Side-chain changes in a minibinder against a PqqD family protein

The surface covered by the binder spanned helices, strands and connecting loops of a PqqD family protein from Mycoplasmatota, and it mixed hydrophobic, polar and charged residues. The binder was an 89-residue miniprotein. All structures and binding effects described here were computed, and none were measured.

Target sequence, possibly a single domain of the protein: MRIKEGYILKDVANQYVVVPIGNEAINFNGMLRLNKTAKLLFEALLEEQEIEDLILLLKENYDISEEDALRDVKDFLTVLESKNILL

Starting binder sequence: GKEKAERIFIIFIEPFRRGGELKVRIIVELEGGKRIEIEEMVLEEVRDALEELFDENEEFFREFYDDKDEFIRELIELYEELLREIYNQ

Folding the sequences together gives this model.
């Protein structure tokens, strides 16, 4: 799974923000504000990832159980999918 | 050790139309699948709704913001900045 082309991650007013550009702005005409953890997952998904890769990424960067990491990753992916941001 | 993971925090800020008028929708994704939508018709009402949202979920938002005024100011500034970028092309 991977982020569609046409989304850029910016640091705006000390916040991480995802904005669509070009043709993708027709599909999604708003923005997402992400915290640090969500930004880490988003950046990884700029390249092809499996759920297991994202779980490992959280466990490598944070003191978090595998169960909690799975839940967090799943919730994050559900949000991205609801906005049709994933390929 | 490593620091604890911050909760995942996502806000959508998107324009929408109702009755031919351009309005603002703010959608906050909270833990446990809770989703709160703010669909006020004017910016002052959006500000008031943001204040109420912060007050009702203060412990959650203080994890990310120092105080309520910071929360409101930054979200309104961010929305205006991105609207300017999107619509001034």
């Amino acid at each position: 799974m991977r982020i569609k082309e046409g989304y850029i991650l910016k640091d705006v007013a000390n916040q991480y923000v995802v904005v669509p550009i070009g043709n993708e702005a027709i599909n999604f005409n708003g923005m997402l504000r992400l915290n640090k953890t969500a930004k880490l997952l988003f950046e990884a998904l700029l390249e092809e990832q499996e759920i297991e890769d994202l779980i490992l990424l959280l466990k490598e960067n944070y003191d978090i159980s595998e169960e909690d990491a799975l839940r967090d990753v799943k919730d994050f992916l559900t949000v991205l999918e609801s906005k049709n941001i994933l390929l | 050790g490593k620091e604890k993971a911050e909760r995942i925090f996502i806000i959508f800020i998107e324009p929408f139309r109702r009755g031919g008028e351009l309005k603002v929708r703010i959608i906050v994704e909270l833990e446990g699948g809770k989703r709160i939508e703010i669909e006020e018709m004017v910016l002052e009402e959006v500000r008031d709704a943001l204040e109420e949202l912060f007050d009702e979920n203060e412990e959650f938002f203080r994890e990310f913001y120092d105080d309520k005024d910071e929360f409101i100011r930054e979200l309104i500034e961010l929305y205006e900045e991105l609207l300017r970028e999107i619509y001034n092309q």

Each variant was built on the best design so far and compared with it. All changes refer to binder residues. The starting design could not be placed on the target with confidence, so it had no dependable contacts.

E3Q+I10R was computed to be unfavorable. It removed a negative charge from the N-terminal loop and replaced a hydrophobic residue of the first strand with a positive one. The variant's placement was also uncertain, so no contact could explain the result.

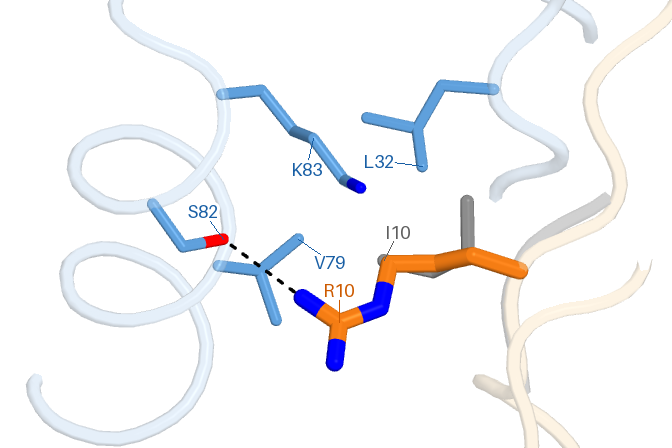
I10R near target L32, V79, S82 and K83, with the earlier binder overlaid on the new pose; in the close-ups the old side chain is gray, the new one orange and target residues blue. In every panel, a dashed line is a polar contact in that particular model; the text goes by what most predictions agree on, which may be fewer bonds.

With E3V+F9L, predicted affinity was about the same. The N-terminal loop lost a charge and an aromatic ring in exchange for two aliphatic side chains. The binding mode stayed unresolved, and the pair was not kept.

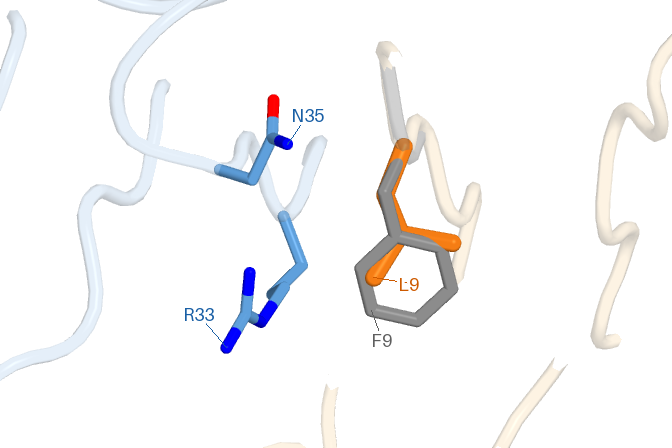
F9L with target R33 and N35.

F9V+F12Y lowered predicted affinity. It put a small, branched residue at loop position 9 and added a hydroxyl to the ring at position 12 in the first strand. No reliable interface emerged to show which mattered.

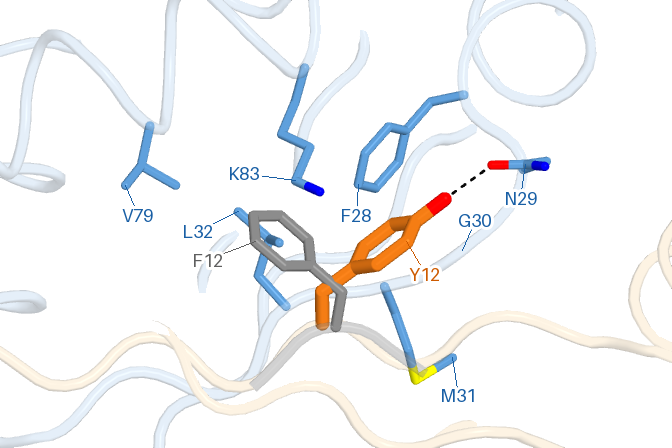
F12Y with target residues including M31, L32, V79 and K83.

L78Y+E85Y was computed to be unfavorable. Bulky tyrosines replaced a leucine and a glutamate in the binder's third helix, and the complex remained too uncertain to interpret.

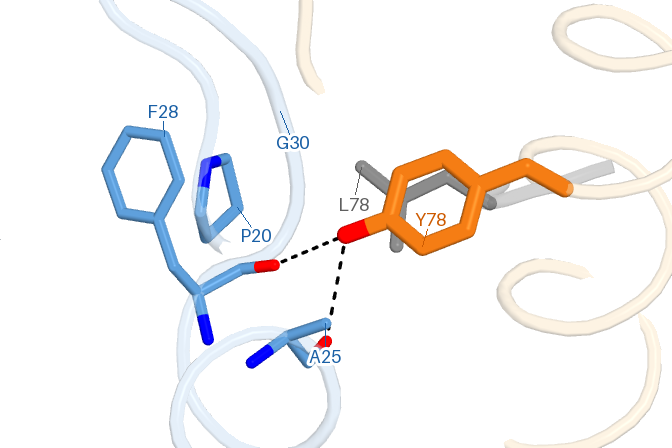
L78Y near target P20, A25, F28 and G30, with the earlier binder overlaid on the new pose.

For I11A+I27L, predicted affinity was lower. The changes replaced an isoleucine in each of the first two strands. Branching next to the backbone generally suits strands, so its loss may have weakened the sheet, although there were no trustworthy contacts to support this.

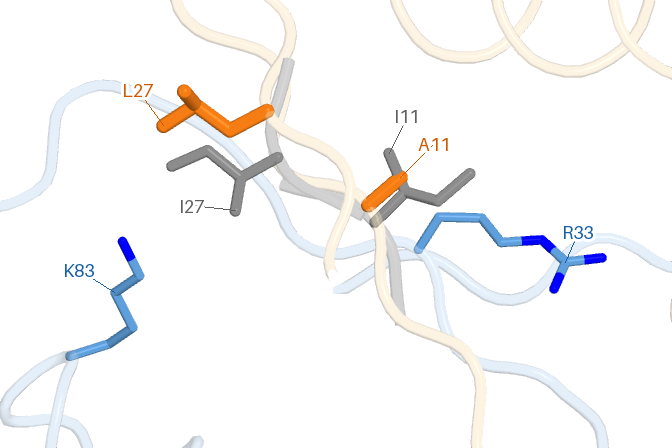
I11A+I27L with target R33 and K83.

I8V left predicted affinity essentially unchanged. It trimmed one carbon from a hydrophobic side chain in the N-terminal loop without settling the binder's position, and the starting design was retained.

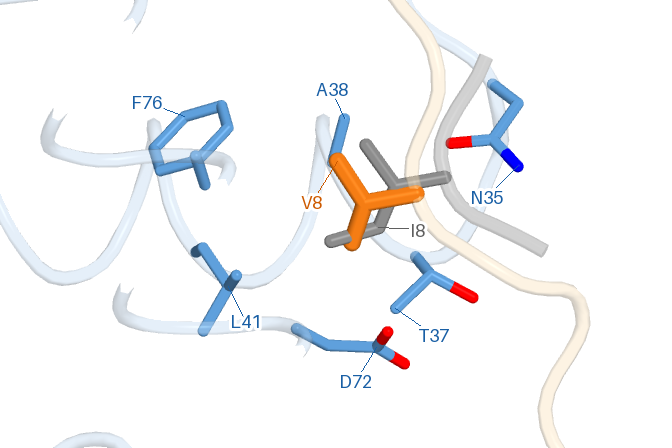
I8V with target N35, T37, A38, L41, D72 and F76.

F12P+M41V was computed to be unfavorable. Proline lacks the backbone NH used in strand pairing, a possible cost in the first strand. However, binder loop residue 41 was shortened at the same time, and the placement stayed doubtful.

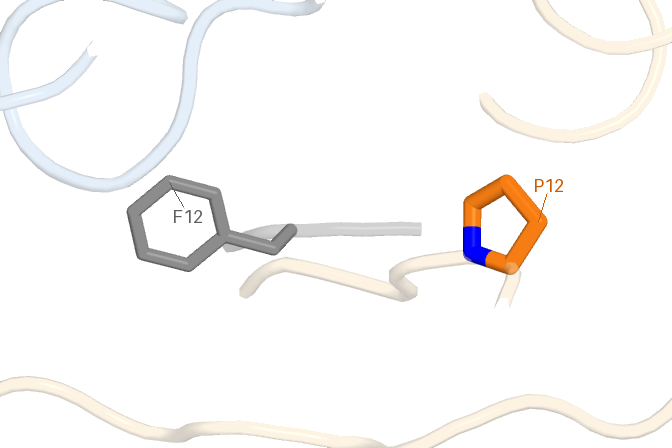
F12P, with the earlier binder overlaid on the new pose and no target residue close enough to draw.

I11R gave lower predicted affinity. A long, positively charged side chain replaced the compact isoleucine in the first strand, and no dependable contacts were available on either side of the change.

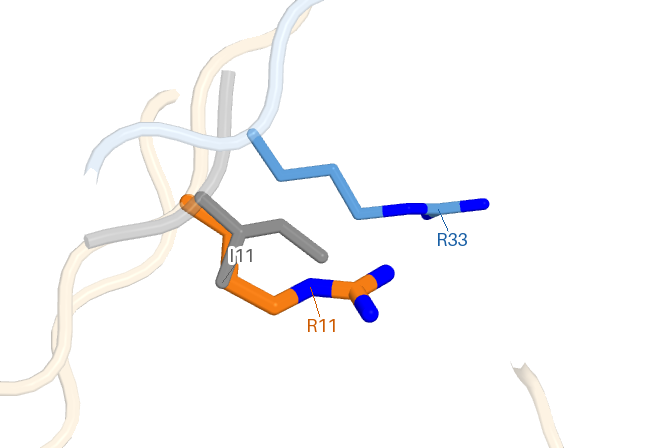
I11R with target R33.

The computed effect of L78F+I86L was unfavorable. Both changes kept the third helix hydrophobic while altering side-chain shape. The binding mode remained undefined and offered no explanation.

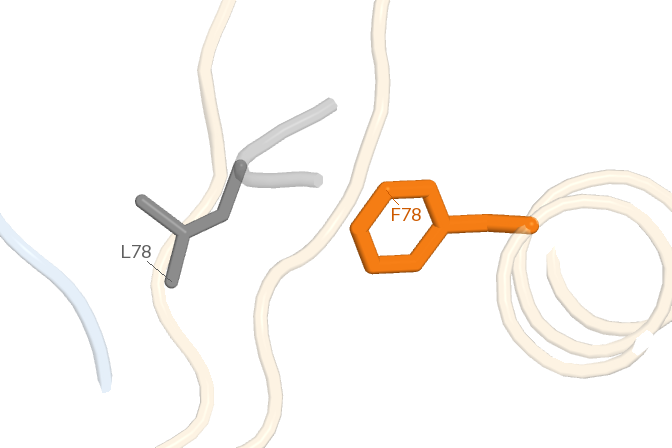
L78F, with the earlier binder overlaid on the new pose and no target residue close enough to draw.

I11E lowered predicted affinity, and the binder still lacked a reliable placement. Both charges had now fared worse at this strand position, as had alanine within a pair. This suggested a preference for a branched hydrophobic residue over either charge.

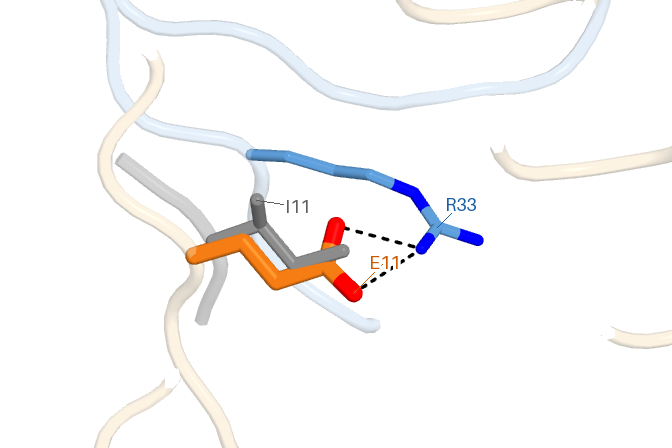
I11E with target R33.

R7Q was computed to be unfavorable. It kept a long polar side chain in the N-terminal loop but removed its positive charge. The uncertain complex did not reveal why that mattered.

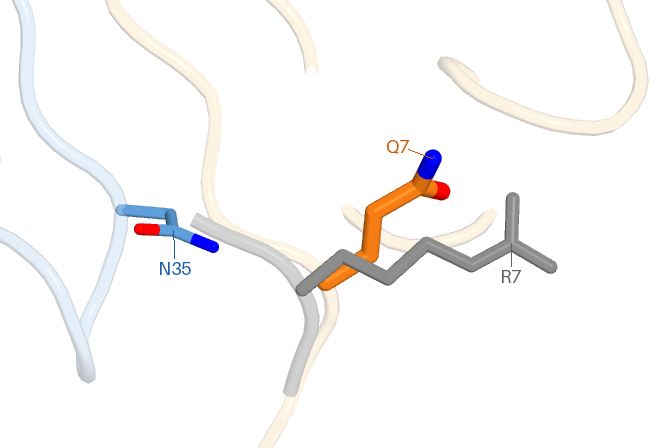
R7Q with target N35.

Predicted affinity was lower with F9T, which put a small polar residue in place of the loop's aromatic ring. Valine, similarly branched, had been part of an unfavorable pair, and leucine part of a neutral one. Short, branched residues may therefore suit this position poorly, though no interface was resolved.

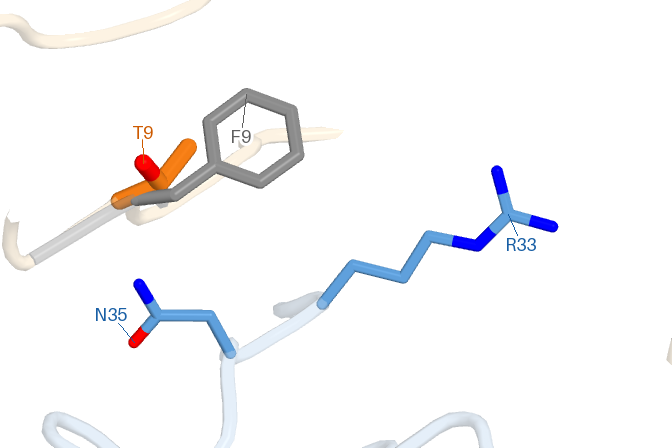
F9T with target R33 and N35.

G32D was computed to be favorable and became the best design so far. The binder now had a confident placement, yet its new loop residue D32 made no stable contact with the target. The benefit was presumably indirect, perhaps because replacing a flexible glycine changed the conformation of the loop.

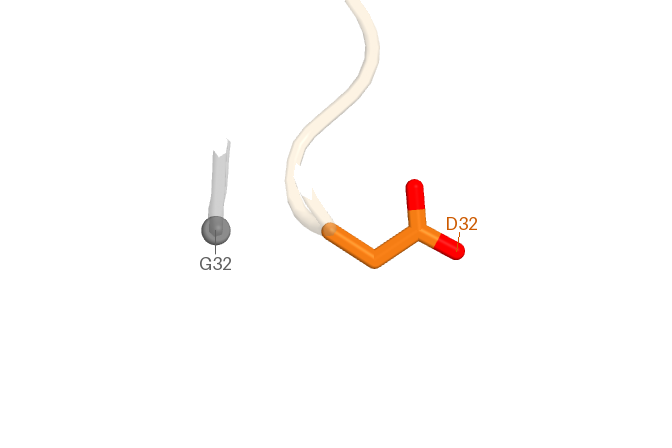
G32D, with no target residue close enough to draw.

I10V+E81A, added to G32D, gave higher predicted affinity and was carried forward. In the first strand, I10 had rested against target L32, L34, F76 and V79, and the smaller V10 kept all but V79. In the third helix, E81 had lain against target M31, whereas A81 only grazed target V12 and M31. Binder L78 also lost its contact with target V17, so added packing did not explain the gain. Removing a charge beside the nonpolar M31 may have helped, as may alanine's preference for helices, but neither change was tested alone.

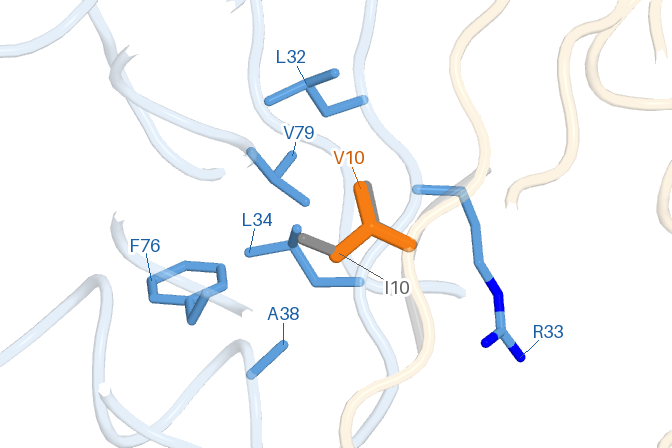
I10V with target L32, R33, L34, A38, F76 and V79.

K2S+R7F was computed to be strongly unfavorable and was discarded. In the N-terminal loop, K2 had hydrogen-bonded to the backbone of target K59 and lain against Y62 and D63, while the backbone of R7 had bonded to target N35. The variant could no longer be placed with confidence. Serine probably lacked the reach of lysine, and the pair removed two positive charges, but the contribution of each change was unknown.

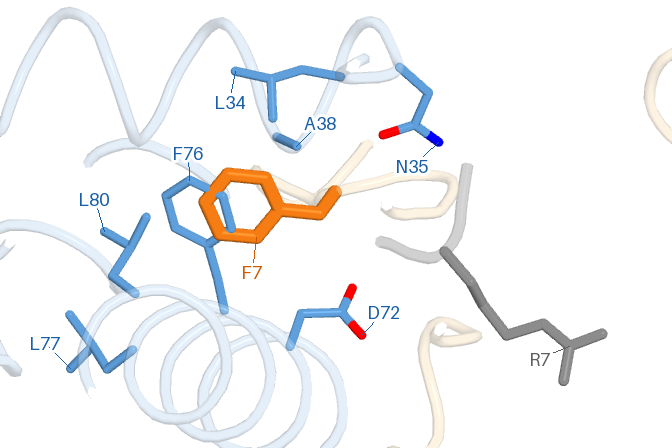
R7F near target residues including N35, A38, D72 and F76, with the variant overlaid on the earlier design's pose.

With K4R+F9M, predicted affinity was much lower, and neither loop change was kept. R4 only brushed target Y62 and D63, as K4 had. M9 preserved the backbone hydrogen bonds and packing that F9 had made with target N35 and added contact with R33. Binder F64 also came to rest against N35. These contacts did not account for so large a loss.

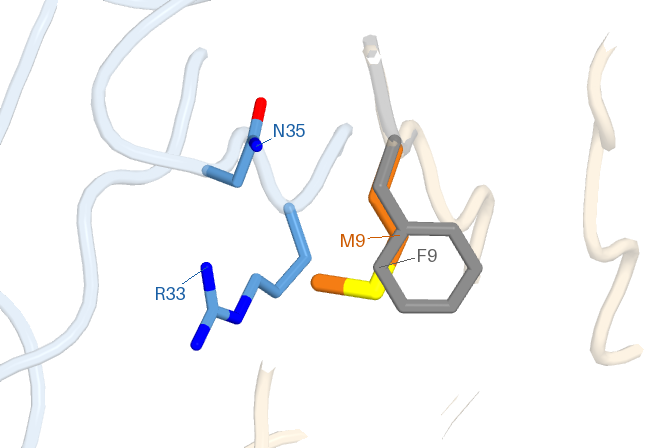
F9M with target R33 and N35.

A5R+I8V was computed to be favorable and was kept. In the N-terminal loop, A5 had touched target Y62 and I64. R5 lay along I64 and D68 and formed salt bridges with D68 and D72, two acidic residues on a target helix. V8 retained the contacts of I8 with target T37, A38, D72 and F76, while binder E6 lost a hydrogen bond to target N35. The salt bridges were a plausible source of the gain. I8V alone had been neutral, but in a design with no settled placement, so its share here remained open.

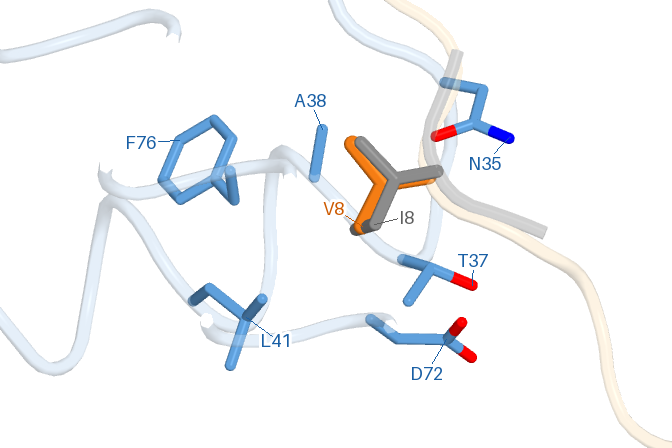
I8V with target N35, T37, A38, L41, D72 and F76.

This variant, which differed from the start by A5R+I8V+I10V+G32D+E81A, was the best design overall. Its predicted affinity was far higher than that of the starting design, and its interface was modelled with confidence.

Final binder sequence: GKEKRERVFVIFIEPFRRGGELKVRIIVELEDGKRIEIEEMVLEEVRDALEELFDENEEFFREFYDDKDEFIRELIELYEALLREIYNQ

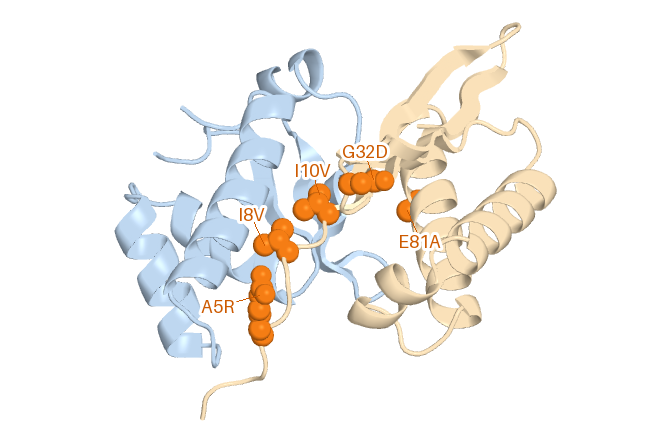
The final complex, with the target in pale blue, the binder in pale orange and the side chains that differ from the start as orange spheres.

The predictions favored a binder that laid its N-terminal loop and first strand along the target, with backbone hydrogen bonds from F9, I11 and I13 to target N35, R33 and M31, respectively. Hydrophobic side chains filled out this stretch. V8 met target T37, A38 and F76, V10 met L32, L34, F76 and V79, and F12 met L32, V79 and K83. Valine was sufficient at positions 8 and 10, while isoleucine was preferred at 11.

Long charged side chains suited the polar part of the site. Binder R5 paired with target D68 and D72, E3 with K36, and E74 with R33, while K2 reached the backbone of K59 and E6 hydrogen-bonded to T37. From the third helix, the nonpolar L78 covered target V12, Q15 and R33, and L82 covered M31. Away from the interface, the predictions favored aspartate over glycine at binder position 32.

The single changes to avoid were a charge at position 11, threonine at 9 and glutamine at 7, all judged before the binder had a reliable placement. Aromatic residues at 78 and replacements of F12 appeared only in unfavorable pairs, so the evidence against them was weaker. The large predicted losses came from K2S+R7F and K4R+F9M, which argued for retaining the original residues at those loop positions.